User: The target is a TIGR01244 family phosphatase from Cellvibrionales.

Target sequence: MIYLFVREQELAMTTNPIMHLTEKVSVMGQVSPEQIAALKAEGFTTVMCNRPDHEDPGQPTMDELAGACEEYGLRFVRYPLTMMNFPGDDVAGMAEEFEPETGKVLAYCRTGTRSANLWILTLAGDARLTAFAAAERYGINTMSARQLG

Starting binder: QLLFDEEFLFKNDEEFDYFMERFYNKYIEELRKSGADEEEYKKFEKRFKRFYKLLYYFWKSGDLEEFFRNF

This is the structural model for those sequences.
């Protein structure tokens, strides 16, 4: 991670709340394996990772999160997004993952921003307009979805 | 990492485009060295076009630091 970028902003990210965008879709920053039990207890049945491994020192790997999800019976979806590949090559597939038959989905990346913008791009018409408002209520920067949507 | 170091060097659209051209050419060469097929090149072209659009927008709006931080 680049010195200036990391130093100035990482301190602001010490709190990692769940941002509930709809009754069934939530986003947040990096999830730890220790949090999976609580997510299960809250009714989440799917965890989607939108963060490639090794973005920051000490970052839990997707394999570690997948192991924790398997232990508690949650589905783990791997859909890593970078500046170069956003919104990925299978937005339609992710649209289905954001609509689980039962339970709720939590998508995460470093801060939740990639995950929220991906979710917005899975929607169309009035649903997308409503999704923008939901994300912006949390102060999420939605311009990636606006520029590519 | 390299992108973060150079984000503060763009003084105008010409410098931005020069940087993006160098970045593009570097990745095209890596694709060539890896033996990429036509579908991999098409995928890269589509991704790079999107990346250019997002980076330009965030740079012009003064949000480039947030783009790298929160992405």
């Amino acid at each position: 991670m680049i010195y200036l970028f990391v130093r100035e902003q990482e301190l602001a990210m010490t709190t990692n709340p769940i941002m509930h965008l709809t009754e069934k879709v939530s986003v947040m920053g990096q999830v730890s394996p220790e949090q999976i039990a609580a997510l299960k207890a809250e009714g989440f049945t799917t965890v989607m990772c939108n963060r490639p491994d090794h973005e920051d020192p000490g970052q839990p790997t997707m394999d570690e999160l997948a192991g924790a999800c398997e232990e508690y019976g949650l589905r783990f979806v791997r859909y890593p997004l970078t500046m170069m590949n956003f919104p990925g090559d299978d937005v339609a597939g992710m649209a289905e993952e954001f609509e689980p038959e039962t339970g709720k989905v939590l998508a995460y990346c470093r801060t939740g921003t990639r995950s929220a913008n991906l979710w917005i791009l899975t929607l169309a018409g009035d649903a997308r307009l409503t999704a923008f408002a939901a994300a912006e209520r949390y102060g999420i920067n939605t311009m990636s979805a606006r520029q590519l949507g | 990492q390299l992108l973060f170091d150079e984000e503060f060097l763009f003084k105008n659209d010409e410098e931005f485009d020069y940087f993006m051209e160098r970045f593009y050419n570097k990745y095209i060469e890596e694709l060539r060295k890896s033996g990429a097929d036509e579908e991999e090149y098409k995928k890269f072209e589509k991704r790079f076009k999107r990346f250019y659009k997002l980076l330009y927008y965030f740079w012009k709006s003064g949000d480039l630091e947030e783009f790298f931080r929160n992405f």

Model: All structures and binding outcomes here are computed predictions, and none has experimental support.

User: Should the D63L candidate bind the target worse than the starting design?

Model: No, it is predicted to bind about the same. The binder's D63, in helix 3, has no stable partner, whereas leucine rests against the target's M143. Elsewhere, the binder's E66 loses its hydrogen bond to target N141, and its K43 and F71 lose some packing, which may offset the gain.

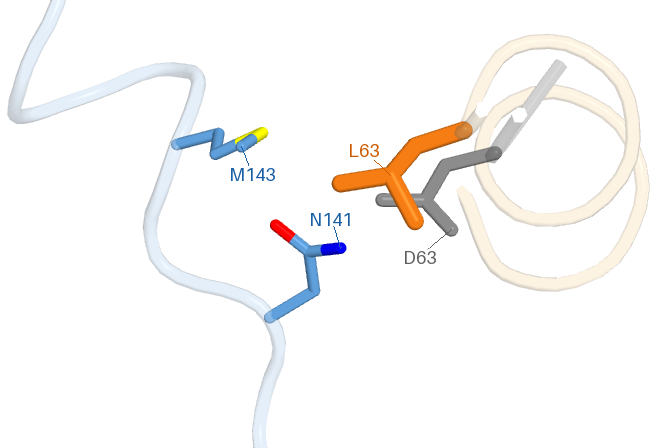
D63L near target N141 and M143, with the old side chain gray, the new one orange and target residues blue. Throughout, dashed lines are the polar contacts of just the one model drawn; the discussion ignores those that don't recur across predictions.

User: True or false: E65I makes the binder weaker.

Model: False; predicted binding barely shifts. Neither glutamate nor isoleucine at this helix 3 position holds onto the target. The neighboring E66 again loses its hydrogen bond to target N141, at no evident cost.

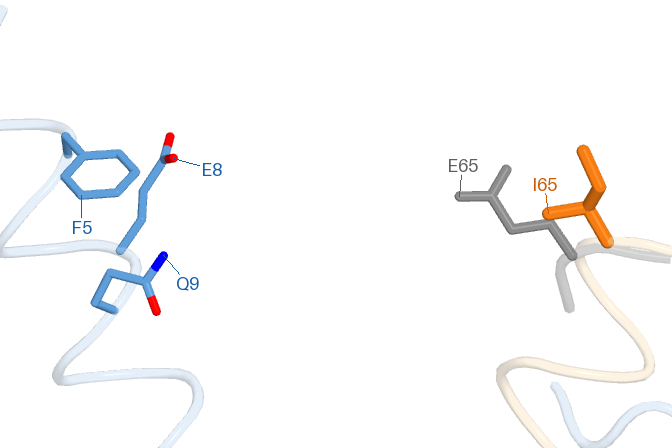
E65I with target F5, E8 and Q9.

User: Does E66L render the binder less effective?

Model: Yes, less effective in the prediction. The binder's E66, in helix 3, lies against target N141 and hydrogen-bonds to it. With leucine, the complex cannot be modelled reliably. A greasy side chain may suit this polar spot poorly, but there are no dependable new contacts to confirm that.

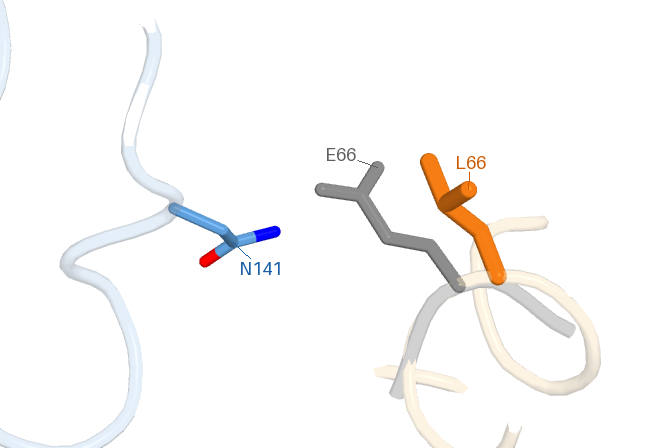
E66L beside target N141.

User: Would E66Q bind worse than the current lead?

Model: No, the prediction is about level with the lead, still the starting design. Glutamine gives up the contact with target N141, so that hydrogen bond seems dispensable. Taken with leucine, this suggests that staying polar matters more here than keeping the charge.

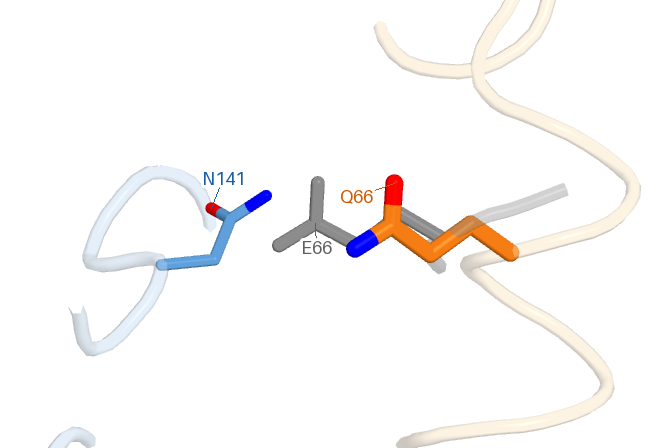
E66Q beside target N141.

User: True or false: E65R weakens binding.

Model: False; computed binding hardly moves. Arginine, like glutamate, finds no lasting partner, so this position appears indifferent to charge. The binder's F68 gains a backbone hydrogen bond to target R110, while its E66 loses the bond to target N141.

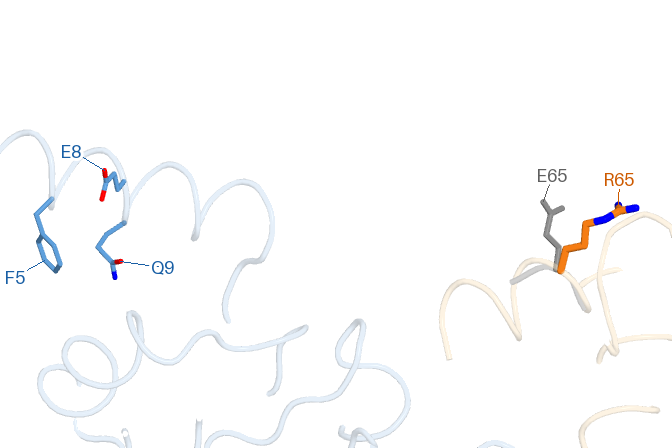
E65R with target F5, E8 and Q9.

User: Is the binder less effective with F4I?

Model: No, it is expected to be equally effective. Position 4 lies in the binder's opening loop, where neither side chain engages the target consistently. Binder K43 and L54 lose packing against target D89 and Q147, respectively, without apparent harm.

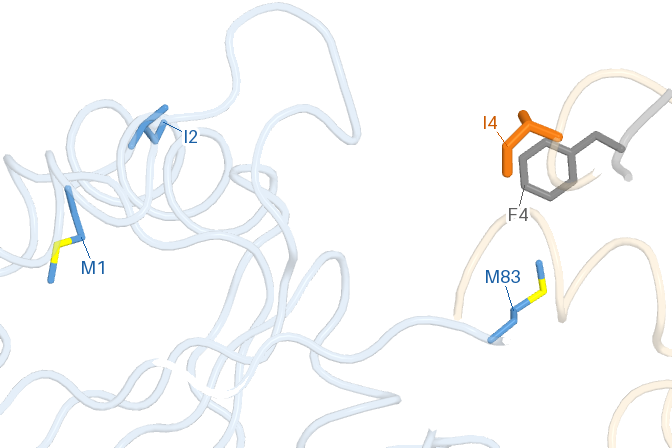
F4I with target M1, I2 and M83.

User: Should Q1Y bind worse than the current lead?

Model: No, about the same is predicted. The binder's first residue stays clear of the target, even with an aromatic ring. Only the packing of binder K43 against target D89 drops out.

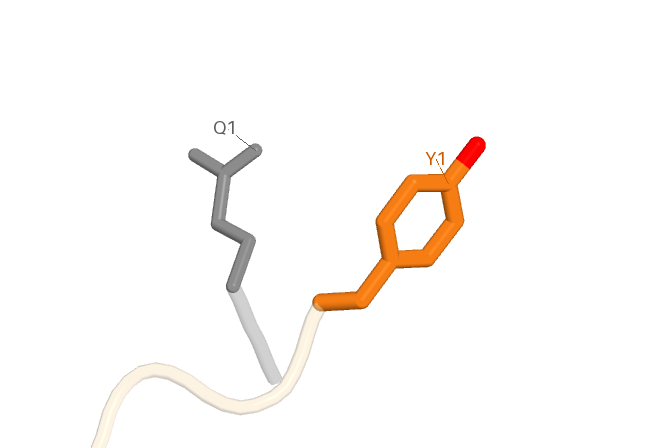
Q1Y, with the old binder laid onto the new pose and no target residue close enough to draw.

User: True or false: R50W makes a weaker binder.

Model: True, it is predicted to be far weaker. The binder's R50, in helix 2, lies against target P87 and L148, and with tryptophan no trustworthy binding arrangement emerges. Arginine's flexible stem can follow a nonpolar surface while its charged tip reaches water. A rigid, bulky ring plausibly cannot fit the same way.

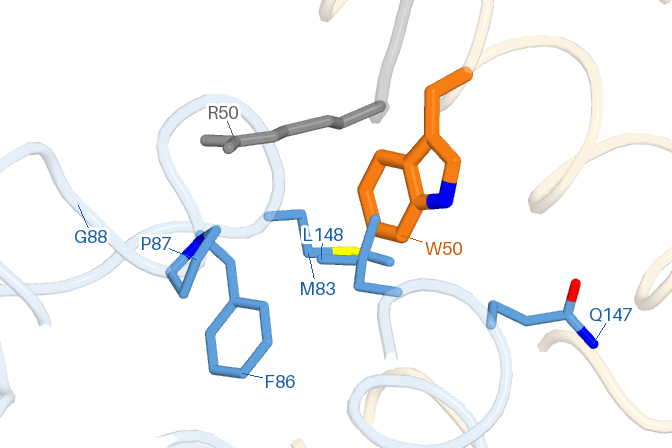
R50W among target residues including F86, P87, Q147 and L148.

User: Does F58Q make the binder less effective?

Model: No, it is modelled as equally effective. The binder's F58, in helix 2, leans on target M143. Glutamine keeps that contact and adds a hydrogen bond to target N141. Target M84 exchanges binder F23 for F44 and F48, while binder K43 and L54 lose some packing. The changes may cancel, and the starting design remains the lead.

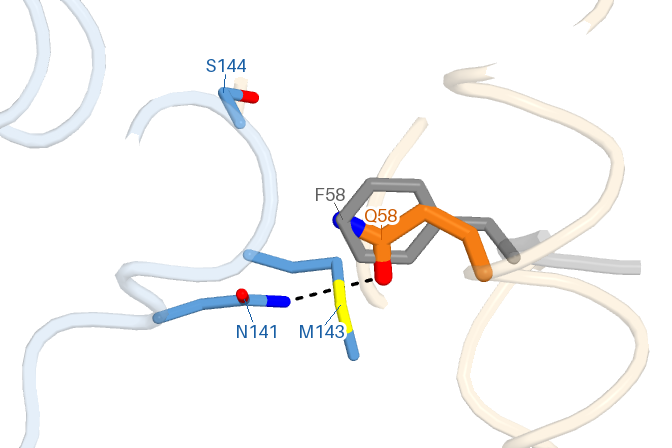
F58Q with target N141, M143 and S144.

User: Would the R47Q candidate bind worse than the current lead?

Model: No, it is predicted to bind better, and it becomes the lead. The binder's R47, in helix 2, touches target N85 and forms a salt bridge with target D89. Glutamine keeps only the former contact, and binder K43, L54 and Y57 also shed some packing. These losses do not explain the improvement, though they suggest this salt bridge is unnecessary.

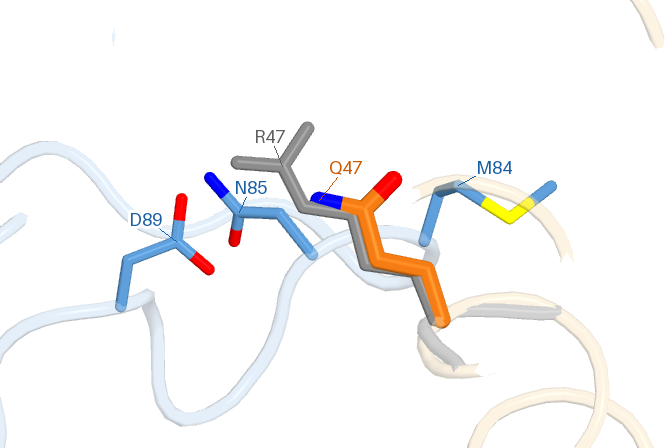
R47Q with target M84, N85 and D89.

User: True or false: adding F58N weakens the binder.

Model: False, predicted binding strengthens, and the lead is now R47Q+F58N. In the previous lead, binder F58 rests against target N141 and M143. Asparagine hydrogen-bonds to N141 and still touches M143, while binder Y57 regains its contact with M143. Glutamine made a similar bond without a gain, so the shorter amide may fit better. However, glutamine was tried without R47Q, so length is not isolated as the cause.

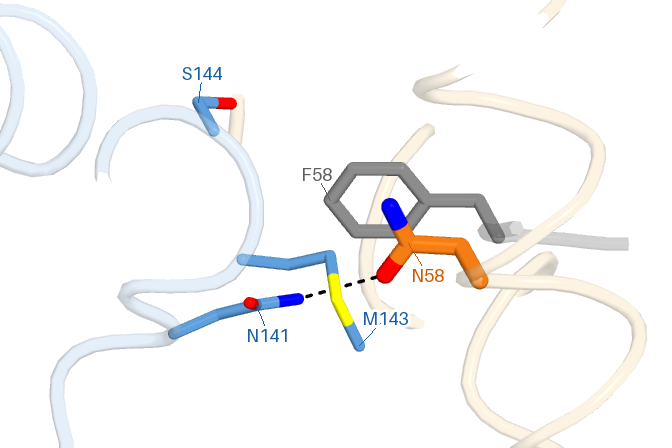
F58N with target N141, M143 and S144.

User: Does K43H leave the binder less effective?

Model: No, equally effective by prediction. The binder's K43, in helix 2, forms a salt bridge with target D89, which the shorter, mostly neutral histidine only grazes. Binder Q47 also loses a contact it has in the lead with target M84. Charge pairing with D89 again looks optional, and the lead keeps its lysine.

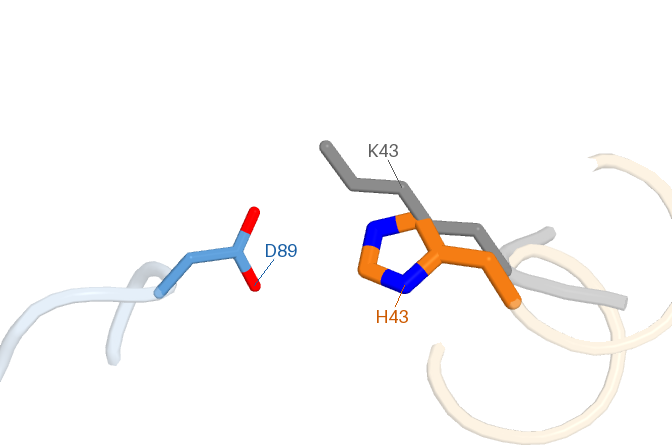
K43H beside target D89.

User: Should D63L, made on R47Q+F58N, bind worse than that lead?

Model: No, it should bind better according to the prediction, so D63L is carried forward. The binder's aspartate just brushes target N141, and leucine lightly touches both N141 and M143. Binder N70 loses a backbone hydrogen bond to target T113. A nonpolar neighbor may suit the methionine, but such faint contacts explain little. The same edit was neutral in the starting design, so its value seems to depend on the surrounding residues.

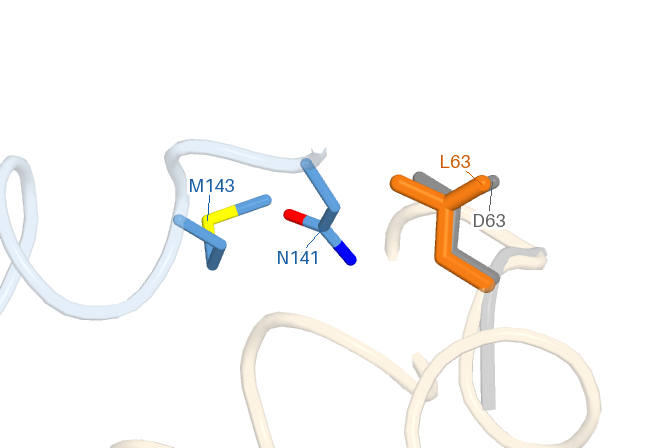
D63L in the R47Q+F58N background, with target N141 and M143.

User: True or false: Y18R makes binding weaker.

Model: False; the prediction is essentially unchanged. This position in the binder's helix 1 is away from the interface, and neither tyrosine nor arginine reaches the target.

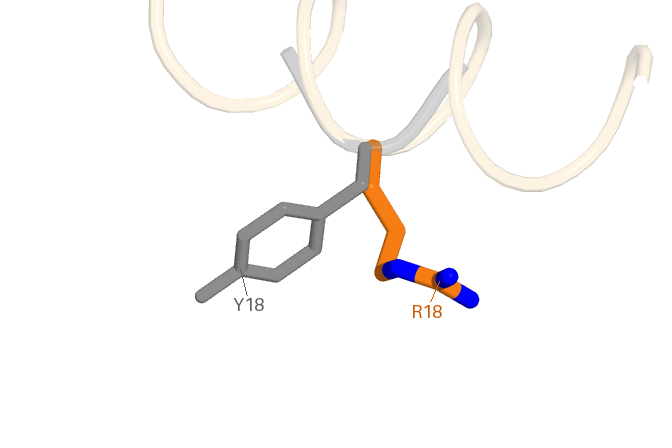
Y18R, with no target residue near enough to draw.

User: Does F71R render the binder less effective?

Model: Yes, far less effective in the prediction. The binder's terminal F71 nestles against target T82, M83, F86 and R114, and makes a backbone hydrogen bond to R114. With arginine, the binder has no convincing placement. The likely reason is that it removes a ring from a largely nonpolar site and puts a positive charge near the target's own arginine.

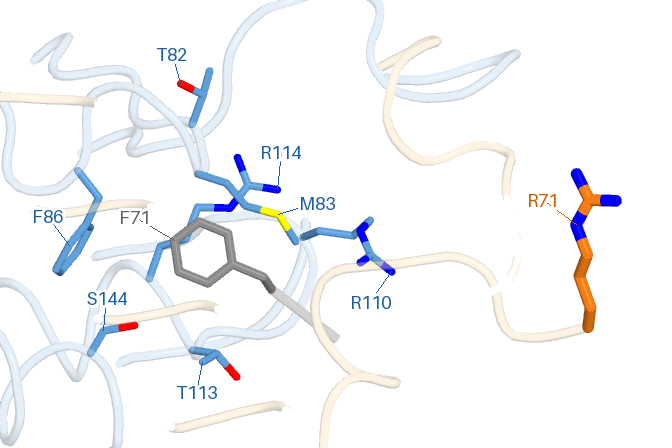
F71R laid onto the earlier design's pose, with target residues including T82, M83, F86 and R114.

User: Would S61E bind worse than the current lead?

Model: No, it is expected to bind about as well. The binder's S61, in helix 2, skims target M143, and the longer glutamate makes fuller contact. Binder L54 also reaches target F86. Added contact does not guarantee a gain, and the lead keeps its serine.

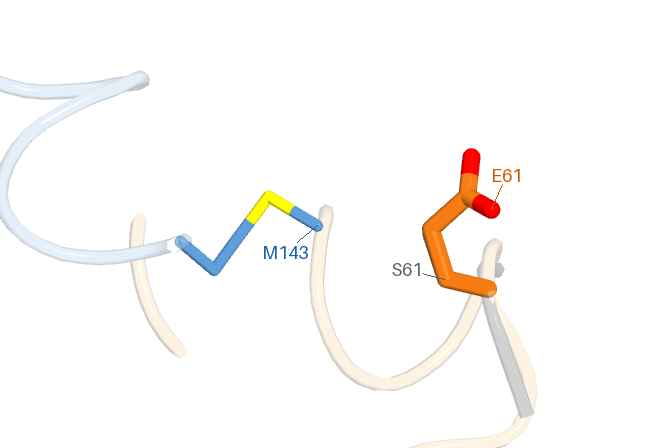
S61E beside target M143.

User: True or false: L3Y weakens the binder.

Model: False; modelled binding stays about the same. Neither leucine nor tyrosine in this part of the binder's opening loop has a persistent target contact.

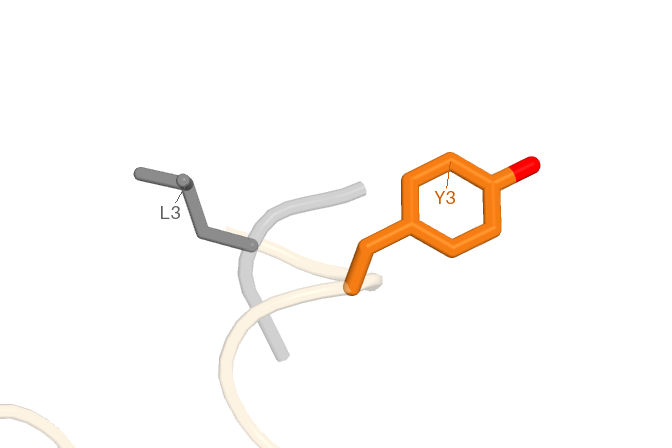
L3Y, with no target residue within drawing range.

User: Is the binder less effective with Q1P?

Model: No, it is predicted to be equally effective. Proline, like glutamine and tyrosine at the binder's first position, does not engage the target, so the lead is unchanged.

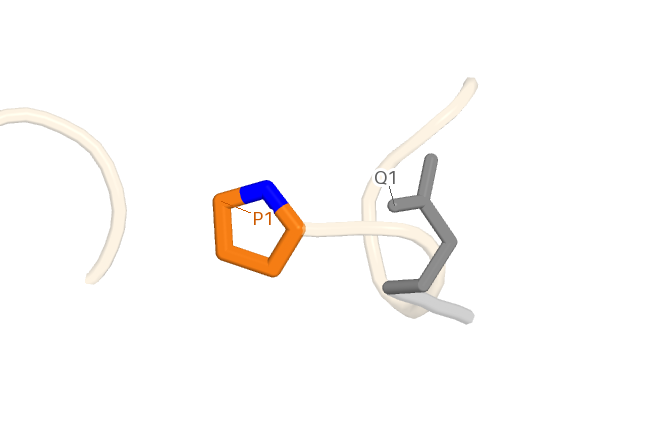
Q1P, with no target residue close enough to show.

User: Which design comes out best?

Model: R47Q+F58N+D63L, which has a confidently modelled interface and is predicted to bind far better than the starting design.

Final binder: QLLFDEEFLFKNDEEFDYFMERFYNKYIEELRKSGADEEEYKKFEKQFKRFYKLLYYNWKSGLLEEFFRNF

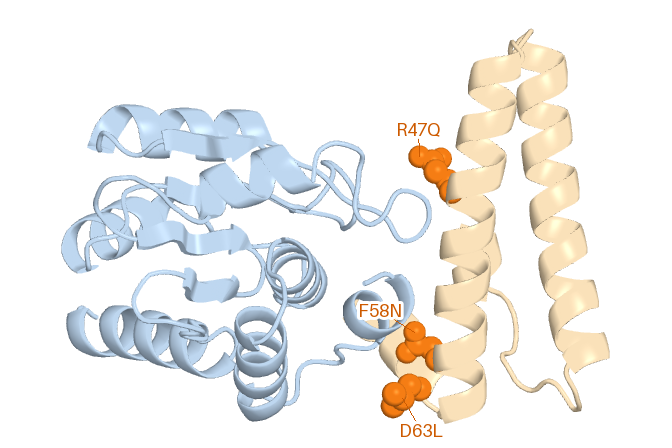
The final complex, with the target pale blue, the binder pale orange and the side chains that differ from the start as orange spheres.

User: What does this target want from a binder?

Model: The predictions favor nonpolar cover for the target's M83, M84 and F86. Binder F51, F67 and F68 meet M83, binder Y27, F48 and F51 meet M84, and the terminal F71 sits against M83 and F86. The backbone of binder residues 68 to 71 hydrogen-bonds to target R110, T111 and R114. Along the binder's helix 2, R50, K53, L54 and Y57 cover target P87 and the helix bearing M143, S144, Q147 and L148. Of these binder positions, only 50 and 71 were varied, and they favor keeping the long, flexible arginine and the aromatic ring.

Around those contacts, the predictions favor neutral amides: binder Q47 beside target M84 and N85, and binder N58 bonding to target N141. They also favor a polar residue at binder position 66 and, once both amides are present, leucine at 63. Salt bridges to target D89 appear optional, and the edits tried at binder positions 1, 3, 4, 18, 61 and 65 offer little. The binder changes to avoid are tryptophan at 50, arginine at 71 and leucine at 66.